Changing a nanobody against a Flavobacterium HTH domain protein

The target is an HTH cro/C1-type domain-containing protein from an unclassified Flavobacterium.

Target sequence: MNLFVGYKLKILRKNIGWTQERMSDQLFISQSAYARMENGQSQSWAGHIDNICKIFEIKPEALFKREEEIKSVETGHDEMTQNALLSVYQKIIKKYETQILELEQVIKDLKEDKQ

Starting nanobody, numbered sequentially along the chain: DVQLVESGGGVVQPGGSLRLSCVASGYTVSRLDVGWYRQAPGKEREKVAHILTNGATLYADSAKGRFTISRDESKNTVYLQMNSLRPEDTAAYYCRAYPGYSNPSYWGQGTLVTVSS

The two are predicted to dock like this:
Amino acid sequence: MNLFVGYKLKILRKNIGWTQERMSDQLFISQSAYARMENGQSQSWAGHIDNICKIFEIKPEALFKREEEIKSVETGHDEMTQNALLSVYQKIIKKYETQILELEQVIKDLKEDKQ
Amino acid sequence: DVQLVESGGGVVQPGGSLRLSCVASGYTVSRLDVGWYRQAPGKEREKVAHILTNGATLYADSAKGRFTISRDESKNTVYLQMNSLRPEDTAAYYCRAYPGYSNPSYWGQGTLVTVSS
Repeated sequence: MNLFVGYKLKILRKNIGWTQERMSDQLFISQSAYARMENGQSQSWAGHIDNICKIFEIKPEALFKREEEIKSVETGHDEMTQNALLSVYQKIIKKYETQILELEQVIKDLKEDKQ
Repeated sequence: DVQLVESGGGVVQPGGSLRLSCVASGYTVSRLDVGWYRQAPGKEREKVAHILTNGATLYADSAKGRFTISRDESKNTVYLQMNSLRPEDTAAYYCRAYPGYSNPSYWGQGTLVTVSS
């Protein structure tokens, strides 16, 4: 059970682009405690089910579905193909988020110049 | 670059209430995951509450039932409503924001809350 849930947590976390540190922060635990959940070395995930479901926008049943991996809340896609595609999109999104921050800084600088 | 400014700290009696504000600039608050943290003198910083871009709110056990995190997009502000305050809530309170999917996060400078009789 712990290995199964740990694997699902890892996939869910990676799908939204979060680090283990960010995930642990949102669950109010240490990074090492979270890492033990993902590695199947802890049952402590059971105490965090509500928060996990809020973060990933899933029902608790999705943590316990066997085989065929986690489906997103959407339907109809091969899980392996979707994971590869999500990895590519996450890299692109991160690049654009960096550009947005840089552009917002430029806008801030221009506003300060004009007063 | 995201800048965060906390306000609303002060001195209150036990059982009292305060509302902390975290005003964001340089980024739209609806695109930020925002959390409140606190640090008492000589102690490690601890996590208090978070609000996510999807609207979900998450609370530490010490805050559940007493604190409420919320967001006002028109003021680009995240609030922490603190009720039933206790002396052990005395700390410097900080907000922290995560822009989009990216790391790193950004921190505010903090606002001091003192709960004493």

All structures here are computer models, and the binding outcomes are predicted from them, not measured.

Round 1. What does Arg31Tyr, in the binder's CDR1, do? Result: Computed binding is essentially unchanged, so the starting design remains the current lead. Arg31 forms a salt bridge with target Glu104, while tyrosine finds no lasting partner. That bridge appears dispensable.

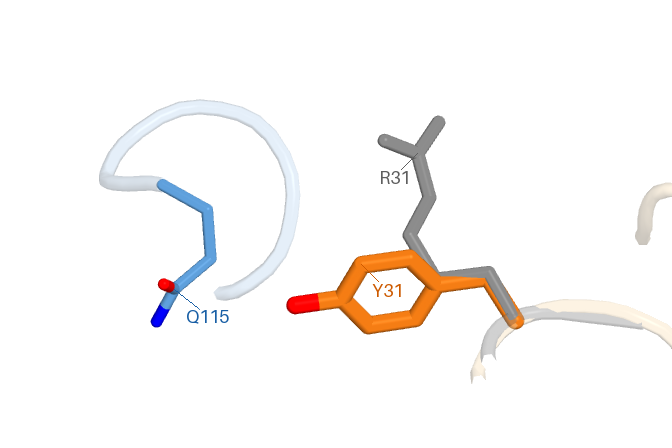
Arg31Tyr near target Gln115, with the old binder overlaid on the new pose, the old side chain gray, the new one orange and target residues blue. Only one of the repeated predictions is pictured each time, with dashes for its possible hydrogen bonds; a bond that most other predictions lack is treated as absent in the text.

Round 2. How does Leu58Phe in CDR2 fare? Result: It ranks far higher and becomes the current lead. Leucine lies against target Gln26, Phe28, Asn51, Lys54 and Ile55. Phenylalanine keeps all but Gln26, which now hydrogen-bonds to binder framework residue Lys47. The larger, flat ring probably fills this partly hydrophobic site better.

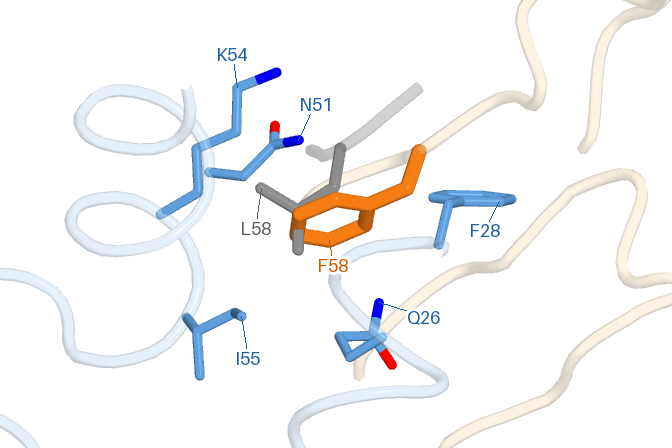
Leu58Phe among target Gln26, Phe28, Asn51, Lys54 and Ile55.

Round 3. What follows from Thr28Ser/Arg31Asn/Phe58Leu/Tyr101Arg, spanning all three CDRs? Result: Computed binding goes down, and the set is dropped. The pose shifts, and binder positions 28 and 31 lose touch with target Glu104. In CDR3, Arg101 keeps tyrosine's contacts with target Ile16 and Gly17 but not those with Gln90, Ile93, Lys94 and Glu97. Undoing round 2 is a plausible cause, though the changes are not separated here.

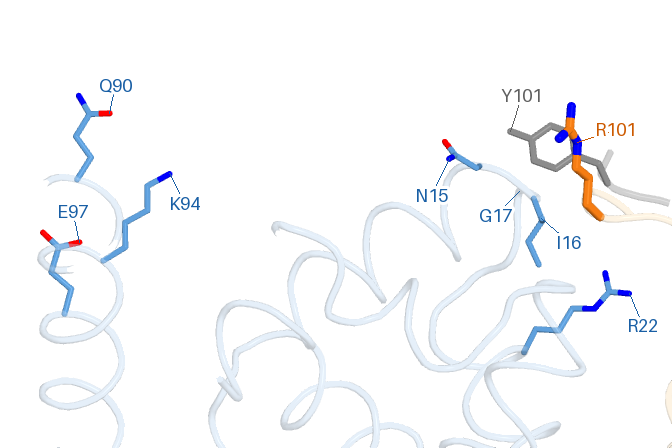
Tyr101Arg with target Ile16, Gly17, Gln90, Lys94 and Glu97.

Round 4. Does Gly26Glu in CDR1 matter? Result: The ranking holds level, and glycine stays. It only grazes target Leu101, Glu104, Gln105 and Lys108, and glutamate engages nothing steadily, so the added charge seems to go unused.

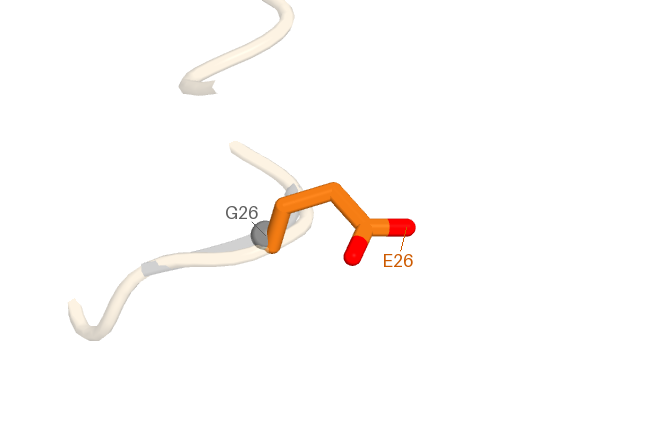
Gly26Glu, with the old binder overlaid on the new pose and no target residue near enough to draw.

Round 5. What about Leu52Gln/Arg96Lys/Tyr101Phe/Ser102Thr, in CDR2 and CDR3? Result: The set is predicted to weaken binding and is not kept. Binder Leu52 rests on target Trp18 and Ile55, whereas glutamine hydrogen-bonds to Gln26 instead. Nearby binder Asn54 loses its bond to the target Lys54 backbone. In CDR3, Lys96 only brushes target Asp25, as arginine does, Phe101 retains much of tyrosine's packing, and Thr102 meets target Lys94. Lost hydrophobic contact at 52 may contribute, but that change is not isolated.

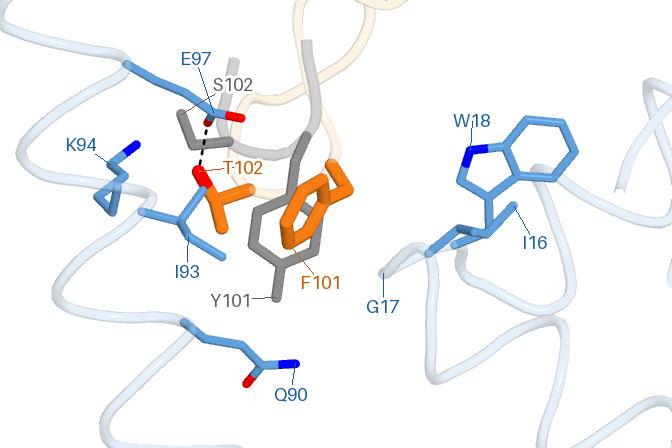
Tyr101Phe/Ser102Thr with target Ile16, Gly17, Ile93, Lys94 and Glu97.

Round 6. What does Tyr101Arg do alone? Result: The design is about as likely to bind, by the model, and the current lead stands. In a shifted pose, arginine gives up most of tyrosine's contacts, keeping target Ile16 and adding a hydrogen bond to the Asn15 backbone. Binder Arg96 gains a salt bridge to target Asp25, which may compensate. This change alone does not account for round 3.

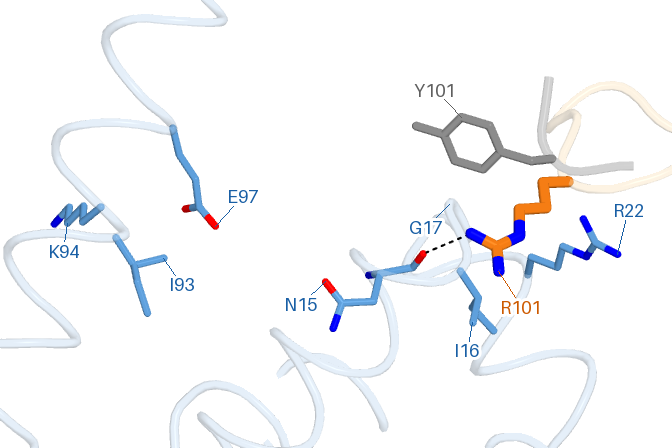
Tyr101Arg with target Asn15, Ile16, Gly17, Ile93 and Glu97.

Round 7. How does Ser30Tyr/Arg31Tyr/Pro99Leu/Tyr101Ser, in CDR1 and CDR3, compare? Result: Computed binding goes up, and all four changes enter the current lead. Binder Tyr31 trades the salt bridge for packing on target Ile100 and Leu101, while positions 30 and 99 still lack steady partners. The small Ser101 touches the target only lightly, but the backbones of binder Gly100 and Ser102 now hydrogen-bond to target Arg22, and binder Arg96 pairs with target Asp25. CDR3 may be settling better against that helix, though no single change can take the credit.

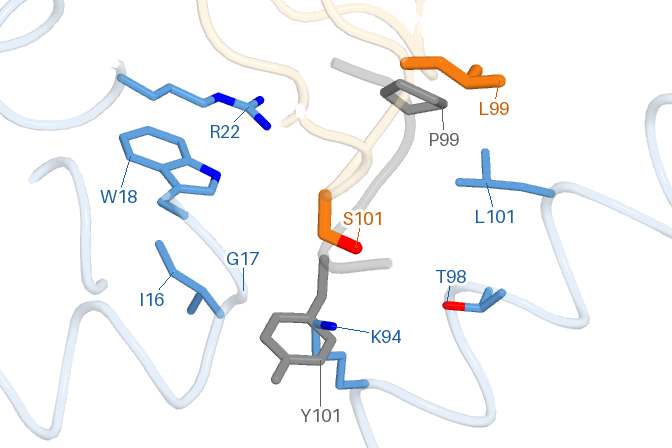
Tyr101Ser/Pro99Leu with target Ile16, Gly17, Trp18, Arg22 and Leu101.

Round 8. What happens with Leu52Phe in CDR2? Result: It ranks far lower, so leucine stays. Leucine nestles against target Trp18 and Ile55, but with phenylalanine the model cannot place the binder reliably. The rigid ring may be too bulky, although there are no dependable contacts to confirm this.

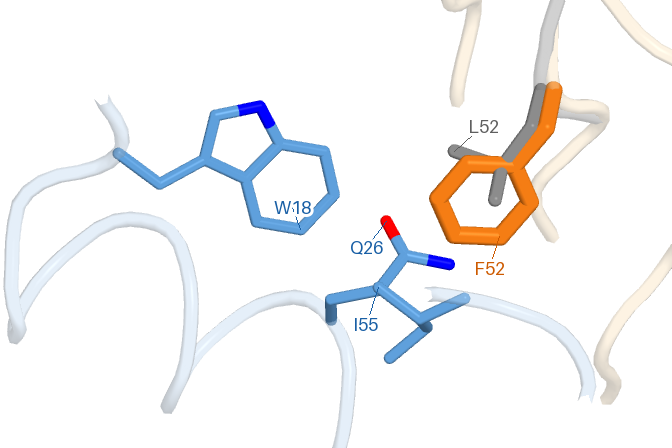
Leu52Phe overlaid on the earlier design's pose, with target Trp18, Gln26 and Ile55.

Round 9. What is the effect of Tyr31Asn in CDR1? Result: Predicted binding hardly moves, and Tyr31 remains. The short, polar asparagine loses the packing on target Ile100 and Leu101, suggesting that this contact contributes little in this pose.

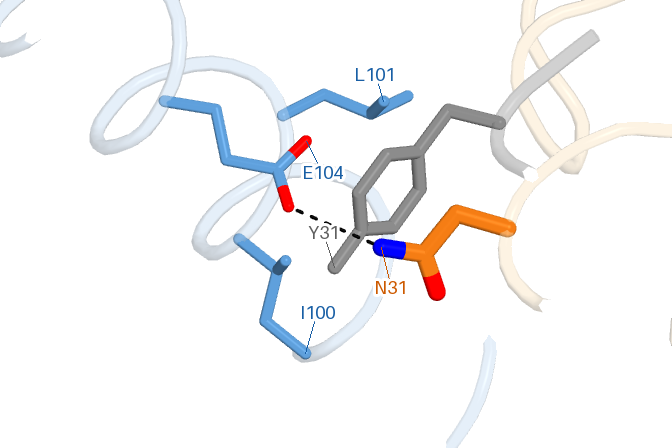
Tyr31Asn with target Ile100, Leu101 and Glu104.

Round 10. Where does Phe58Tyr in CDR2 rank? Result: Computed binding falls sharply, and phenylalanine is retained. Tyrosine still meets target Phe28, Asn51 and Lys54, but exchanges Ile55 for Gln26. Binder Lys47 loses its bond to target Gln26, and binder Asn54 and Ala56 lose their packing on target Glu57 and Lys54. The added hydroxyl probably fits poorly in this snug site and disturbs the surrounding loop.

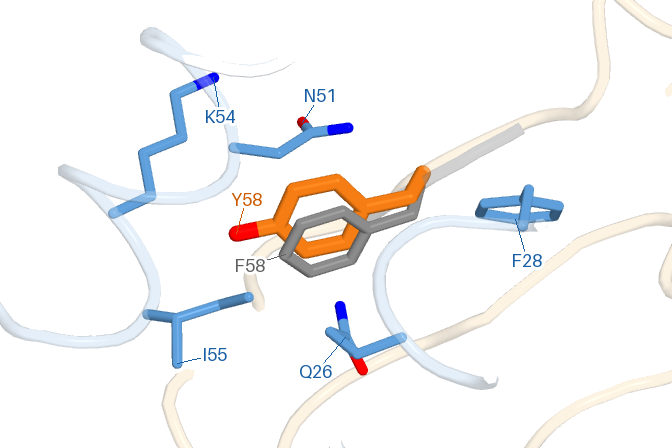
Phe58Tyr among target Gln26, Phe28, Asn51, Lys54 and Ile55.

Round 11. What comes of Asn103Asp in CDR3? Result: The design is less likely to bind, by the model, and Asn103 stays. Asparagine hydrogen-bonds to the backbone of target Gly17 and Thr19. Aspartate holds neither, and the bond from binder Ser102 to target Arg22 also disappears. A likely reason is that the amide can donate hydrogen bonds to backbone oxygens, which a carboxylate cannot.

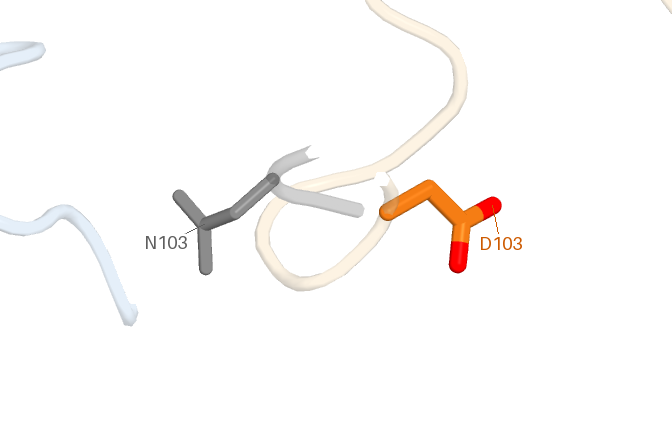
Asn103Asp, with the old binder overlaid on the new pose and no target residue within drawing range.

Round 12. How does Tyr31Phe in CDR1 do? Result: It ranks about the same and is not adopted. Tyrosine packs on target Ile100 and Leu101, while phenylalanine merely skims Ile100. As in rounds 1 and 9, this position looks tolerant.

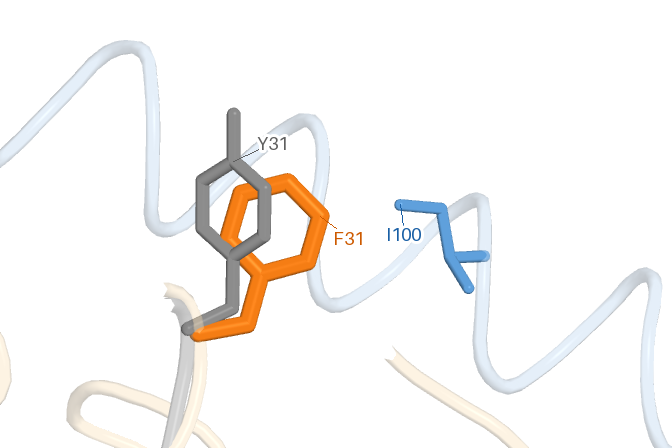
Tyr31Phe near target Ile100, with the old binder overlaid on the new pose.

Round 13. What does Ser102Tyr in CDR3 do? Result: It is predicted to strengthen binding and joins the current lead. Serine's backbone bond to target Arg22 gives way to a ring lying along target Glu102, Gln105 and Val106, with a hydrogen bond to Asp109. Binder Asp1 gains bonds to target Gln105, and the binder Tyr30 backbone to target Lys94, while binder Asn103 releases target Gly17 and Thr19. The broader hold on the target's C-terminal helix seems to outweigh those losses.

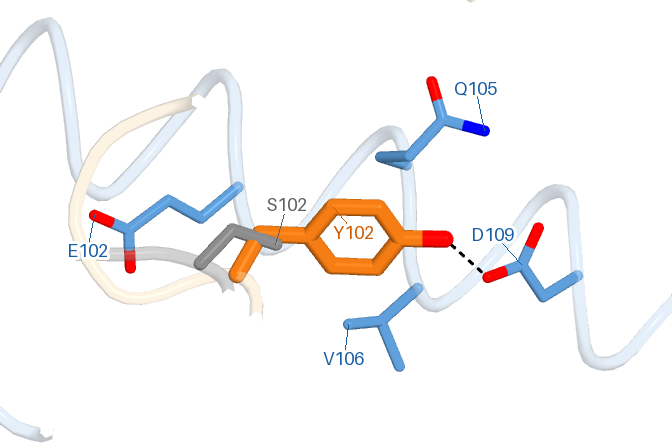
Ser102Tyr with target Glu102, Gln105, Val106 and Asp109, the old binder overlaid on the new pose.

Round 14. What about Tyr30Phe in CDR1? Result: Computed binding stays level, and Tyr30 is kept. Both residues pack on target Lys94 and bond to it through their backbone, so the hydroxyl appears unnecessary.

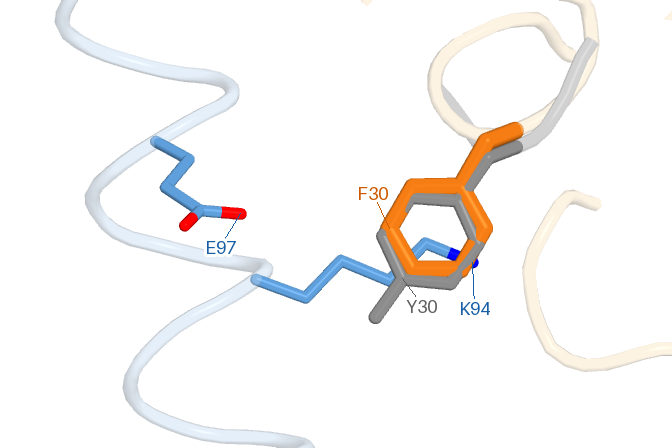
Tyr30Phe with target Lys94 and Glu97.

Round 15. How does Tyr27Phe/Leu52Met/Thr53Phe/Tyr106Asn, across the three CDRs, fare? Result: The set ranks much lower and is discarded. The pose shifts: binder position 27 moves from target Leu101 and Gln105 to Ile93, and Phe53 meets target Gln90 in place of threonine's contacts with Lys94. Binder Met52 still covers target Trp18 and Ile55, while Asn106 loses a faint touch on target Gln105. The bonds from binder Asp1 and Tyr30 vanish too. A disrupted hold on the C-terminal helix may explain the drop, but the responsible change is unclear.

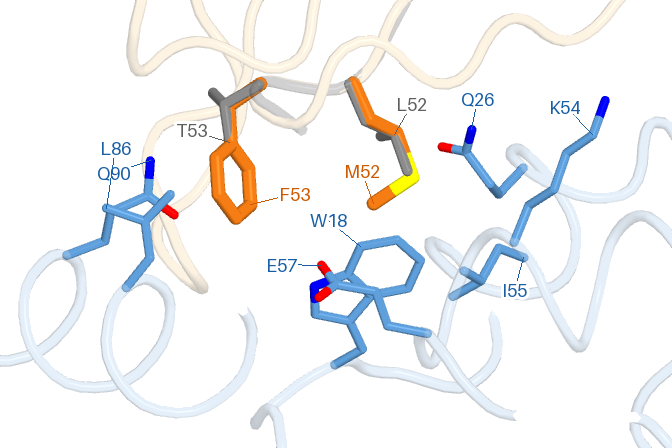
Leu52Met/Thr53Phe with target Trp18, Ile55 and Gln90, the old binder overlaid on the new pose.

Round 16. What does Tyr27Phe in CDR1 do alone? Result: The model sees no real difference in binding, so the current lead stands. The ring still packs on target Leu101. Target Gln105 loses its hydrogen bonds to binder Tyr27 and Asp1 but gains one from binder Tyr106, perhaps offsetting the loss. By itself, this change does not explain round 15.

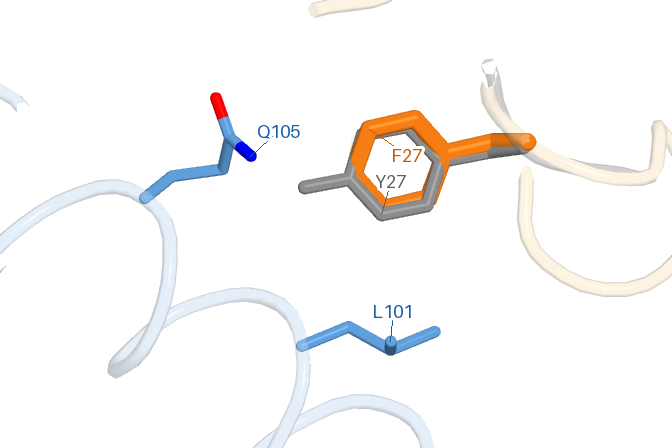
Tyr27Phe with target Leu101 and Gln105.

Round 17. What follows from Tyr27Arg/Tyr31Leu/Ser101Val/Tyr102Phe, in CDR1 and CDR3? Result: The set is predicted to weaken binding greatly and is not kept. Binder Arg27 and Leu31 make no steady contact, where the tyrosines reach target Glu97, Thr98, Leu101 and Gln105. Valine loses binder Ser101's hydrogen bonds to target Glu102. Binder Phe102 leaves the stretch from target Glu102 to Asp109 and bonds to Arg22 through its backbone. Together the changes appear to release the C-terminal helix, though their separate shares are unknown.

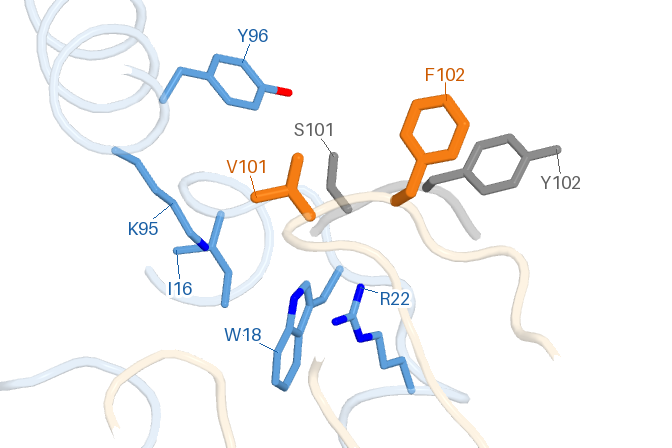
Ser101Val/Tyr102Phe with target Ile16, Trp18 and Arg22, the old binder overlaid on the new pose.

The best design comes from round 13 and carries Ser30Tyr/Arg31Tyr/Leu58Phe/Pro99Leu/Tyr101Ser/Ser102Tyr. It ranks far above the start, with a confidently predicted interface.

Final sequence: DVQLVESGGGVVQPGGSLRLSCVASGYTVYYLDVGWYRQAPGKEREKVAHILTNGATFYADSAKGRFTISRDESKNTVYLQMNSLRPEDTAAYYCRAYLGSYNPSYWGQGTLVTVSS

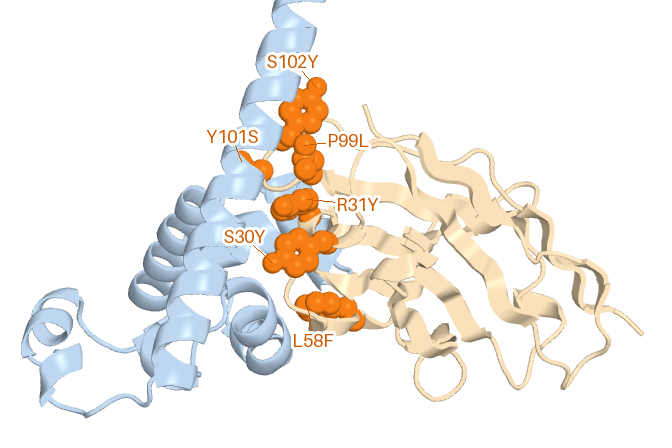
The whole final complex, with the target pale blue, the binder pale orange and the side chains that differ from the start as orange spheres.

The predictions favor a binder that holds three regions of this target. The most sensitive is the patch of target Trp18, Phe28, Asn51, Lys54 and Ile55, which suits phenylalanine at binder position 58 and leucine at 52. Target Arg22 and Asp25 take opposite charges from binder Asp33, Lys47 and Arg96, along with hydrogen bonds from Tyr37 and the Gly100 backbone. The target's C-terminal helix, from Lys94 to Asp109, favors tyrosine at binder position 102, supported by Ser101 and by rings at 27 and 30 that can each do without a hydroxyl.

Binder positions 26 and 31 tolerate the single changes tried. The predictions argue against a hydroxyl on the ring at 58, phenylalanine at 52, aspartate at 103 when that residue faces the target backbone, and combinations that loosen the hold on the C-terminal helix.